# Design review: an antibody Fv against adenosylmethionine decarboxylase

The target was adenosylmethionine decarboxylase from an Acidobacteriota bacterium: MAVGKHIAPLRQSARSGQTRRHVLIDAWGSPAERLDDAEGIRALLERVVNVLGATLLDLSLRRFSPQGVTAVAMLAESHLAVHTWPELNYFAADLFYCGAGDSEKAMQLLVEELGAVEVRQHDVARGYDQRPAPVEAPAPSGGTQ

The starting Fv, with VH and VL each numbered sequentially, was: VH: QVQLVQSGAEVKKPGASVKVSCKASGYTFTKYDISWVRQAPGQGLEWMGVISAYGIPFYAQKLQGRVTMTTDTSTSTAYMELRSLRSDDTAVYYCARQMGMGMDVWGQGTTVTVSS VL: DIQMTQSPSSLSASVGDRVTITCRASEDIGSWFSWYQQKPGKAPKLLIYAAKSDTTGVPSRFSGSGSGTDFTLTISSLQPEDFATYYCQQGIIGRTFGQGTKLEIK

The predicted pose of the binder on its target:
């Protein structure tokens, strides 16, 4: 099987050692009507992307029966996704973002406009430079005579 | 002007209940959540819970089962009821309006004294 | 529960000094974090929200920094009215307060 010999050009923004941020949130206490408002969520995500200063490539949105919305914004700088459960007053969101914009301000806008009362956030550092160092082998047991 | 005005001081015996009111003015009541925070004499601040503008409460785990938070949108008033009072519930009780996840406007405080 | 640990618990300083108060969260809270000032007999006053955002009517000498688990409140040049107790607060789950830092005149 022949393997292609062409090497894709290195992206100018992809540098060795650059850390990318992946923000994960769970949010509770949102009004059910906001979480089921698909067109409101679309408009909100467009505003969040604008606050972030990201480039929106595509925004896919699906309504579920009897309720709930999933929306994914494809960004030149990775993605923003939201999943809502109006019956639980709950939504989950994640932002994988490598640009220079203020991801905290963007996610705060999302949480506040969907009316959440409590939020849990996890930040994960992502990137080529996140490769773990090799684990040192345990020291051998001392065999003393 | 944005303002939260709380009900007056209360003296209670152990085992009783207390219900503190918090009347809001100067803003659209249904757009902001209300937190309740207490402070025992000489001690720090203790968050008790929050009630959403739509009446969905979240309580501090320590107080779960003893506290009830409600709102009356027709009077722009939030309420906090603490049951089965003990002497260590003696404190100043504050309501506060949420701005994001911070508390930007506070009531004047309501002193609750629990003594036998 | 998310625990918030302030340092120091008390601090003596003079008018004009630069003061730094720190707060550490027991887990990553992003920027869901606030600083408050409380004077005796008064309700707390919000100084900084979202870790570093100024609140209207708060003097510019107050600034906040940090994200994740480590947060700092800085007062660049103390004034007589700044002697108070300062509290940090996480705003994600349970809205836990730190134990407070009492700032006293030297």
């Amino acid at each position: 099987m022949a393997v292609g010999k062409h090497i894709a050009p290195l992206r100018q923004s992809a540098r060795s050692g650059q850390t990318r941020r992946h923000v994960l949130i769970d949010a509770w206490g949102s009004p059910a009507e906001r979480l089921d408002d698909a067109e409101g969520i679309r408009a909100l995500l467009e505003r969040v992307v604008n606050v972030l200063g990201a480039t929106l490539l595509d925004l896919s949105l699906r309504r579920f029966s009897p309720q709930g919305v999933t929306a994914v914004a494809m960004l030149a700088e990775s993605h923003l996704a939201v999943h809502t459960w109006p019956e639980l007053n709950y939504f989950a969101a994640d932002l994988f973002y490598c640009g220079a914009g203020d991801s905290e301000k963007a996610m705060q806008l999302l949480v506040e406009e969907l009316g959440a009362v409590e939020v849990r956030q996890h930040d994960v550092a992502r990137g080529y430079d996140q490769r773990p160092a090799p684990v040192e082998a345990p020291a051998p047991s001392g065999g003393t005579q | 002007q944005v303002q939260l005005v709380q009900s007056g001081a209360e003296v209670k015996k152990p085992g009783a209940s207390v219900k503190v009111s918090c009347k809001a003015s100067g803003y659209t009541f249904t757009k902001y959540d209300i937190s309740w925070v207490r402070q025992a004499p000489g001690q720090g601040l203790e968050w008790m819970g929050v009630i959403s503008a739509y009446g969905i409460p979240f309580y501090a785990q320590k107080l779960q089962g003893r506290v009830t938070m409600t709102t009356d949108t027709s009077t722009s008033t939030a309420y906090m009821e603490l049951r089965s009072l003990r002497s260590d519930d003696t404190a100043v009780y504050y309501c506060a309006r949420q701005m994001g996840m911070g508390m930007d406007v506070w009531g004047q405080g309501t002193t609750v004294t629990v003594s036998s | 529960d998310i625990q918030m640990t302030q340092s120091p618990s008390s601090l003596s300083a003079s008018v004009g000094d630069r003061v730094t108060i720190t707060c550490r969260a027991s887990e990553d809270i992003g920027s869901w974090f606030s600083w408050y000032q409380q004077k005796p007999g008064k309700a707390p006053k919000l100084l900084i929200y979202a870790a570093k955002s100024d609140t209207t009517g708060v003097p510019s000498r107050f600034s906040g920094s940090g994200s994740g688990t480590d947060f700092t409140l800085t007062i660049s040049s103390l004034q007589p009215e700044d002697f108070a107790t300062y509290y940090c607060q996480q705003g994600i789950i349970g809205r836990t307060f730190g134990q407070g830092t009492k700032l006293e005149i030297k």

Nothing here was measured experimentally; all structures and binding effects are computational predictions.

## 1. VL E27T

The mutation VL E27T had a strongly negative predicted effect. The CDR-L1 glutamate had only grazed target R120, yet with threonine the complex could not be modelled reliably. Losing a negative charge near that arginine may have mattered, though so light a contact hardly explains the size of the drop.

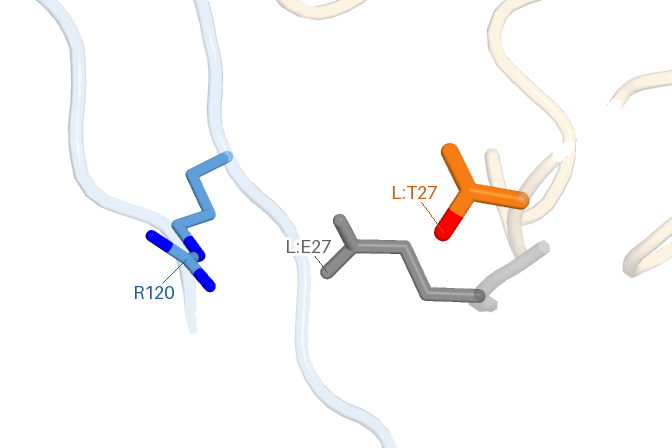
VL E27T is shown near target R120, with the old side chain gray, the new one orange and the target blue. The close-ups each come from a single predicted structure, whose polar contacts are dashed; the text goes by what most predictions agree on, which may be fewer bonds.

## 2. VL W32Y

With VL W32Y, computed binding went up, making this the best design so far. The CDR-L1 tryptophan had rested against target Q108, V111, V119 and Q121 and hydrogen-bonded to Q121. Tyrosine kept only Q108 and V119, so added contacts did not explain the gain. A smaller aromatic ring may fit more easily where the target's helix meets its strand.

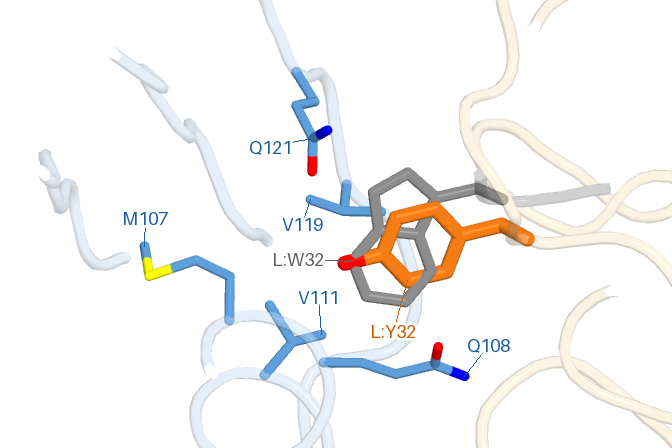
VL W32Y is shown with target M107, Q108, V111, V119 and Q121.

## 3. VH G100K + VL Y32W

Combining VH G100K + VL Y32W sent computed binding sharply down. The CDR-H3 glycine had brushed target E112 and the tyrosine had contacted target Q108 and V119, but the variant had no dependable pose. It undid the previous gain, and the lysine, its only difference from the starting Fv, probably added a cost of its own.

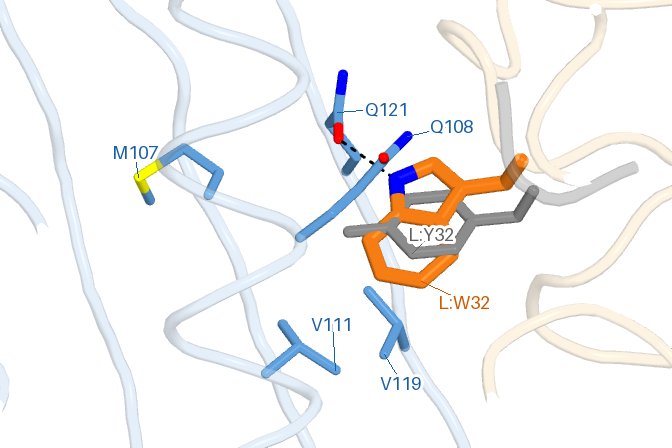
VL Y32W is shown among target M107, Q108, V111, V119 and Q121.

## 4. VH F58P + VL S31R

For VH F58P + VL S31R, the predicted effect was large and negative. The CDR-H2 phenylalanine had covered target W28, G29, V117 and E118, while the CDR-L1 serine lightly met target E104 and Q108. No reliable binding arrangement remained. Proline may have removed useful packing or distorted the backbone, and arginine may have crowded the helix, but their effects could not be separated.

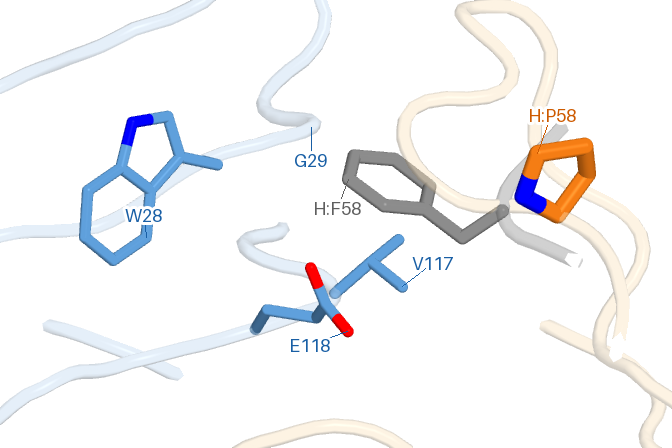
VH F58P is shown against target W28, G29, V117 and E118.

## 5. VL Y32G + VL I93S

Computed binding fell steeply with VL Y32G + VL I93S. The tyrosine had leaned on target Q108 and V119, and the CDR-L3 isoleucine on target W28 and E118. With both shortened, the Fv could not be placed with confidence, plausibly because too much nonpolar surface had been removed at once.

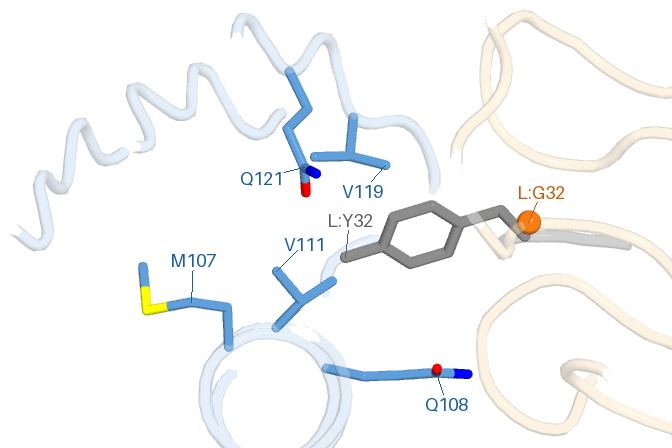
VL Y32G is laid onto the earlier design's pose, beside target M107, Q108, V111, V119 and Q121.

## 6. VL I93K

On its own, VL I93K had a strongly negative predicted effect. Isoleucine had nestled against target W28 and E118, whereas lysine left the pose uncertain. Although the nearby glutamate might seem to invite a positive charge, this position appeared to need hydrophobic packing beside the tryptophan.

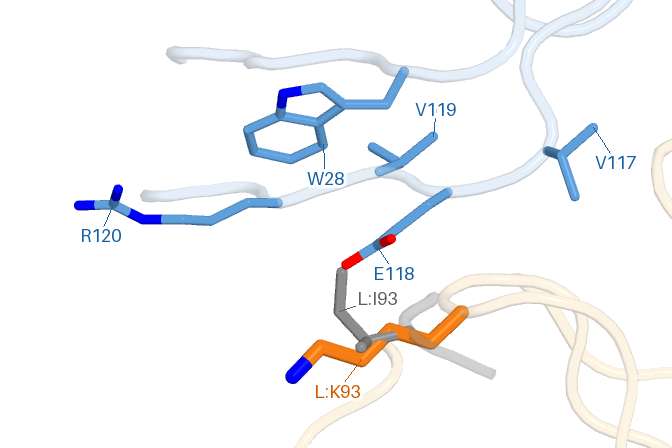
VL I93K is shown with target W28, V117, E118, V119 and R120.

## 7. VL E27Y

VL E27Y drove computed binding far down. The glutamate had no persistent target contact in the best design so far, yet tyrosine gave no trustworthy pose, so direct contacts did not explain the result. That both a small polar residue and a large aromatic one fared badly suggested a role for the charge, or for glutamate in shaping the loop.

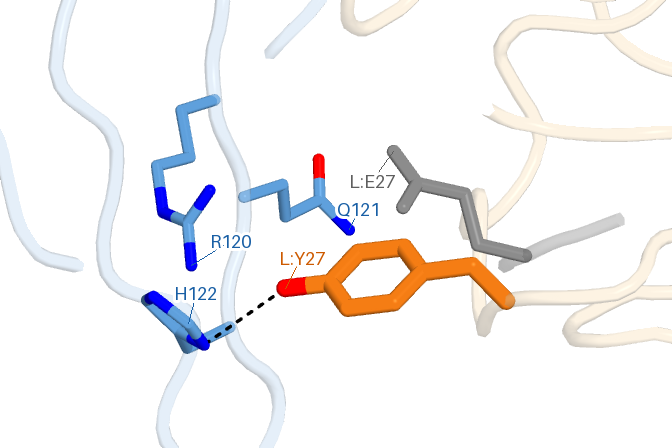
VL E27Y is shown near target R120, Q121 and H122.

## 8. VL I93L

The predicted effect of VL I93L was neutral, and isoleucine was retained. Leucine traded contacts with target W28 and E118 for V119 and R120. Elsewhere, VL Y32 gained packing and a hydrogen bond with target Q121, while VL D28 came close to the similarly charged target D123. These changes may have cancelled out. Unlike lysine, another aliphatic side chain was tolerated here.

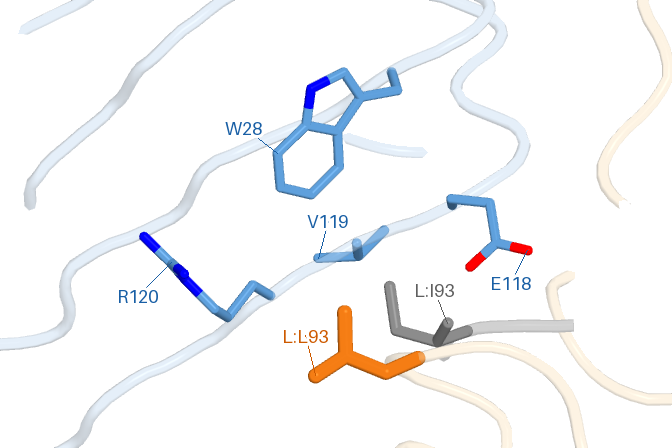
VL I93L is shown beside target W28, E118, V119 and R120.

## 9. VL I92A

VL I92A had a positive predicted effect and joined VL W32Y in the best design so far. The CDR-L3 isoleucine had both pressed against target V119 and formed a backbone-to-backbone hydrogen bond with it. Alanine kept that bond, while neighbouring VL I93 took up the packing against the valine. Position 92 seemed to contribute mainly through its backbone, with a small side chain perhaps letting the loop settle against the strand.

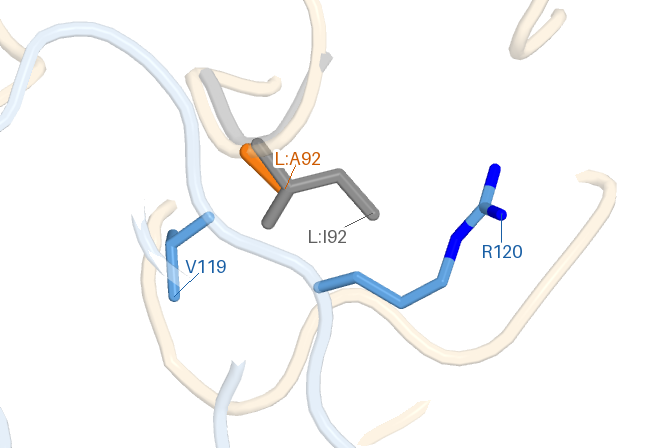
VL I92A is shown next to target V119 and R120.

## 10. VL Y32F + VL G91L

Computed binding went down with VL Y32F + VL G91L. Phenylalanine kept target V111 and V119 but exchanged Q108 for Q121. In CDR-L3, glycine had skimmed target V117, and leucine only skimmed V117 and V119.

VH M101 shifted from target A116 and V117 to Q108. A new salt bridge between VL E27 and target R120, and new packing of VL R95 against target V117, evidently did not compensate. The missing hydroxyl, the added bulk or both could have been responsible.

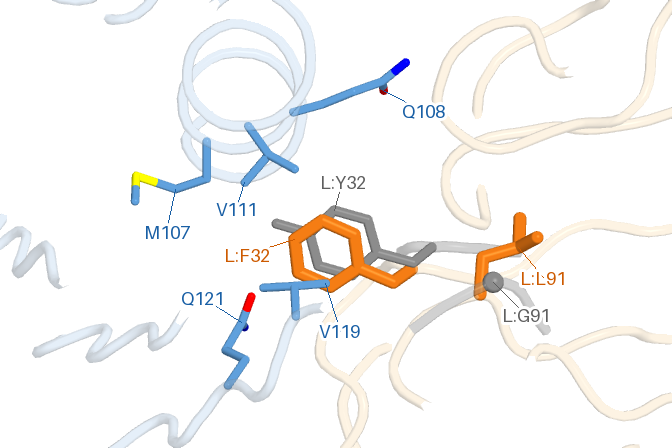
VL Y32F + VL G91L is shown with target M107, Q108, V111, V119 and Q121.

## 11. VH G100K + VL S31T

The pair VH G100K + VL S31T had a negative predicted effect. Lysine turned glycine's faint contact with target E112 into packing and a salt bridge, and threonine replaced serine's contact with target E104 with a hydrogen bond to Q108. VH F58 also gained target W28, and VL E27 formed a salt bridge with target R120.

However, VH M101 lost target A116 and V117, and VL Y32 lost target V111. The new interactions apparently counted for less than this hydrophobic packing.

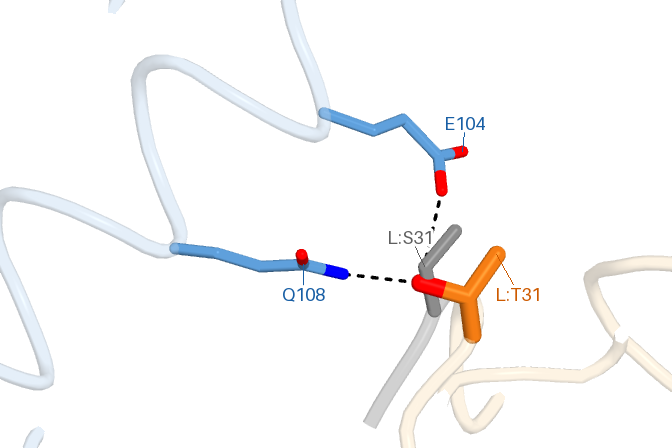
VL S31T is shown near target E104 and Q108.

## 12. VH S52T + VH M101F

Computed binding rose with VH S52T + VH M101F, and both mutations were carried into the best design so far. In CDR-H3, phenylalanine preserved methionine's contacts with target A116, V117 and V119 and extended to V111 and E112. In CDR-H2, serine had made no lasting contact, while threonine lightly met target G29 and V117. VL Y32 also gained packing and a hydrogen bond with target Q121.

A rigid ring spanning the hydrophobic surface between helix and strand is a plausible explanation, but neither mutation was tested alone.

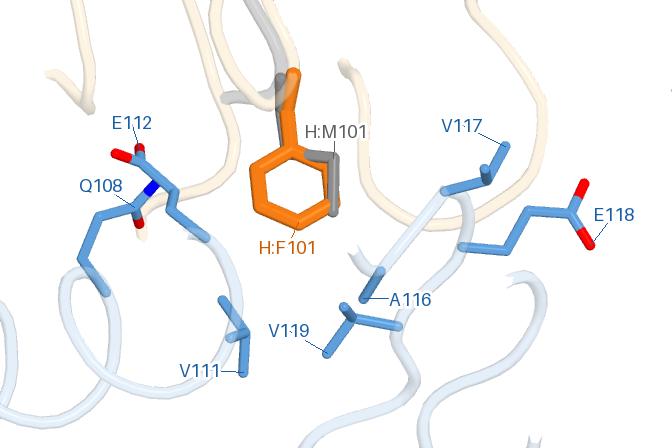
VH M101F is shown among target Q108, V111, E112, A116, V117, E118 and V119.

## 13. VH Q98R + VH G100K

With VH Q98R + VH G100K, the predicted effect was negative. Arginine hydrogen-bonded to the backbone of target A116, where glutamine had made no stable contact, and lysine lay more fully against target E112 than glycine had. Meanwhile, VH F101 lost target A116 and V117, and VL Y32 lost its hydrogen bond to target Q121. The long, charged CDR-H3 side chains seemed to make their contacts at the expense of the adjacent ring.

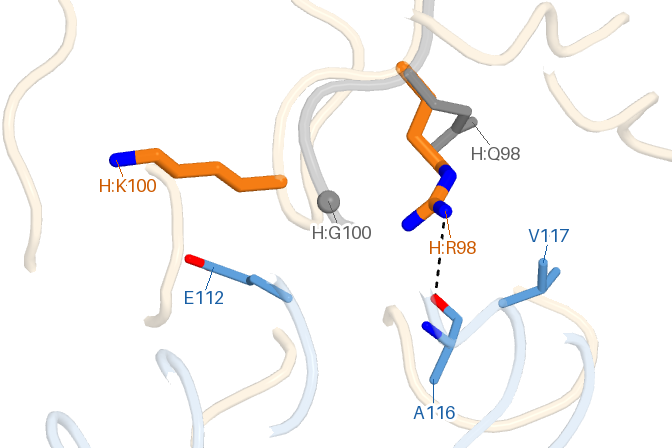
VH Q98R + VH G100K is shown with target E112, A116 and V117.

## 14. VH G100K

Introduced alone, VH G100K brought computed binding down sharply. Lysine again turned a marginal contact with target E112 into packing, but VH F101 came away from target A116, V117 and V119. This isolated the lysine as harmful in the model, perhaps because glycine allows the loop shape that seats its neighbour. The milder loss in variant 13 suggested that VH Q98R had partly offset the damage.

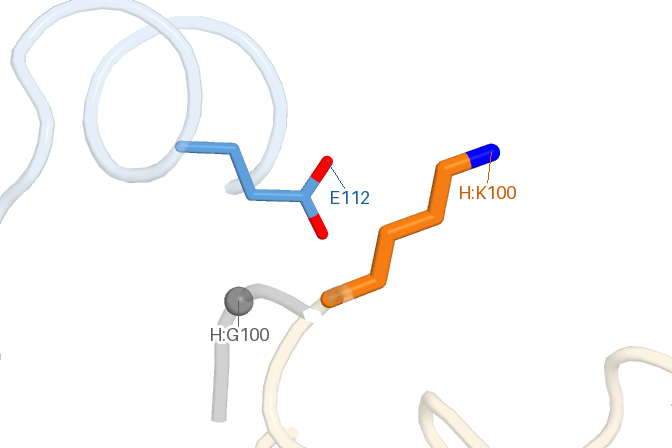
VH G100K is shown beside target E112.

## 15. VL T55Q

VL T55Q left computed binding essentially unchanged and was not kept. Neither threonine nor glutamine at this CDR-L2 position made sustained contact with the target. The framework residue VL Y49 lost its hydrogen bond and packing with target E112, which suggested that those contacts were dispensable.

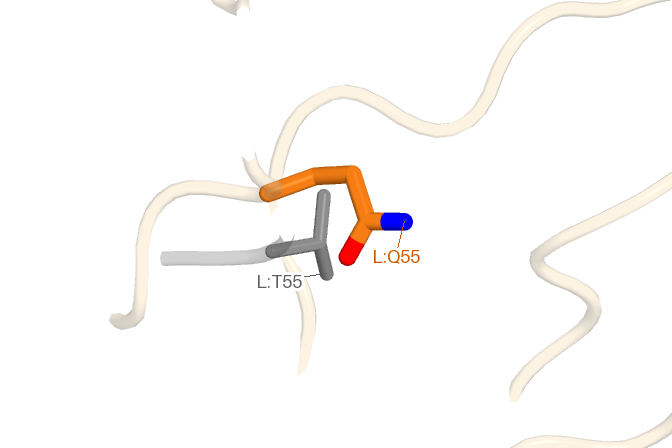
VL T55Q is shown with no target residue close enough to draw.

## 16. VL K52D + VL R95Y

A large negative predicted effect followed VL K52D + VL R95Y. The CDR-L2 lysine had made no consistent contact, whereas the CDR-L3 arginine had hydrogen-bonded to the backbone of target V117. The variant yielded no reliable complex. Tyrosine may have been unable to reproduce that bond, although the charge reversal at VL position 52 could also have contributed.

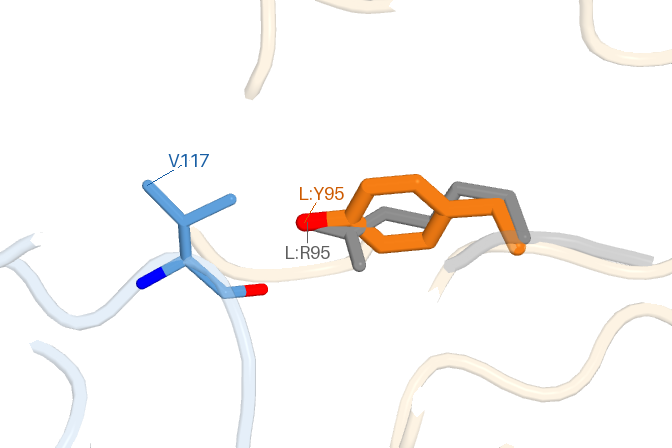
VL R95Y is laid onto the earlier design's pose, near target V117.

## 17. VH G100K + VL T55Q

Computed binding dropped heavily with VH G100K + VL T55Q. Lysine rested against target E112, which glycine had only grazed, and VL position 55 still made no lasting contact. VH F101 lost target A116, while VH Y54 gave up target S30 and a hydrogen bond to the G29 backbone, gaining one to R34. Given the single mutations in variants 14 and 15, the lysine was the likely cause.

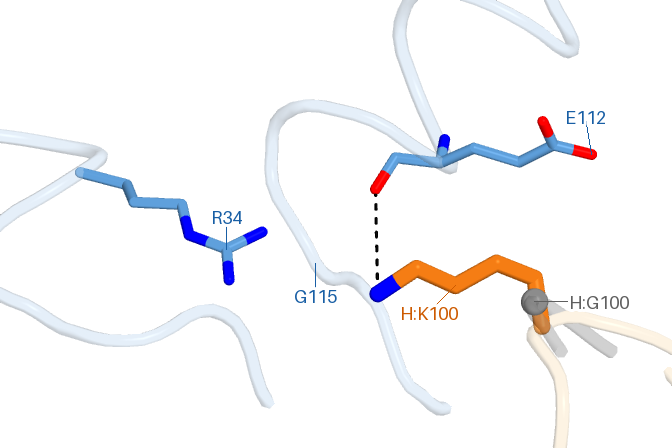
VH G100K is shown with target R34, E112 and G115.

## The final design and what the predictions favor

The overall best was variant 12, carrying VH S52T + VH M101F + VL W32Y + VL I92A. Its computed binding was far above that of the starting Fv, and its interface was modelled with confidence.

Its sequence was: VH: QVQLVQSGAEVKKPGASVKVSCKASGYTFTKYDISWVRQAPGQGLEWMGVITAYGIPFYAQKLQGRVTMTTDTSTSTAYMELRSLRSDDTAVYYCARQMGFGMDVWGQGTTVTVSS VL: DIQMTQSPSSLSASVGDRVTITCRASEDIGSYFSWYQQKPGKAPKLLIYAAKSDTTGVPSRFSGSGSGTDFTLTISSLQPEDFATYYCQQGAIGRTFGQGTKLEIK

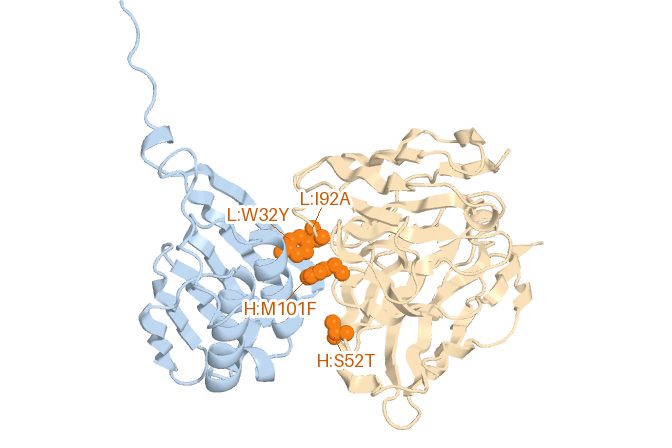
The whole final complex is shown with the target pale blue, the binder pale orange and the side chains that differ from the start as orange spheres.

The predictions favored aromatic coverage of the surface between the target's helix, around Q108 to E112, and its strand from V117 to Q121. VH F101, introduced together with VH T52, shared target V111 and V119 with VL Y32, where tyrosine was preferred to tryptophan. VH F58 and VH Y54 extended the aromatic contact toward the target's G29 to P31 loop.

Along the strand, the favored design used hydrogen bonds to the target's backbone: from the backbone of a small residue, VL A92, to target V119, and from VL R95 to target V117. VL position 93 suited an aliphatic side chain, either isoleucine or leucine. Glutamate was best retained at VL position 27 and glycine at VH position 100, despite their sparse contacts.

The predictions argued against lysine at VH position 100 or VL position 93, even with target glutamates nearby. Replacing VH F58, VL G91 or VL R95 also looked risky, though that evidence came only from paired mutations. Above all, they favored keeping VH position 101 seated against target A116, V117 and V119: whenever part of that packing was lost, computed binding went down, even when new salt bridges or hydrogen bonds appeared.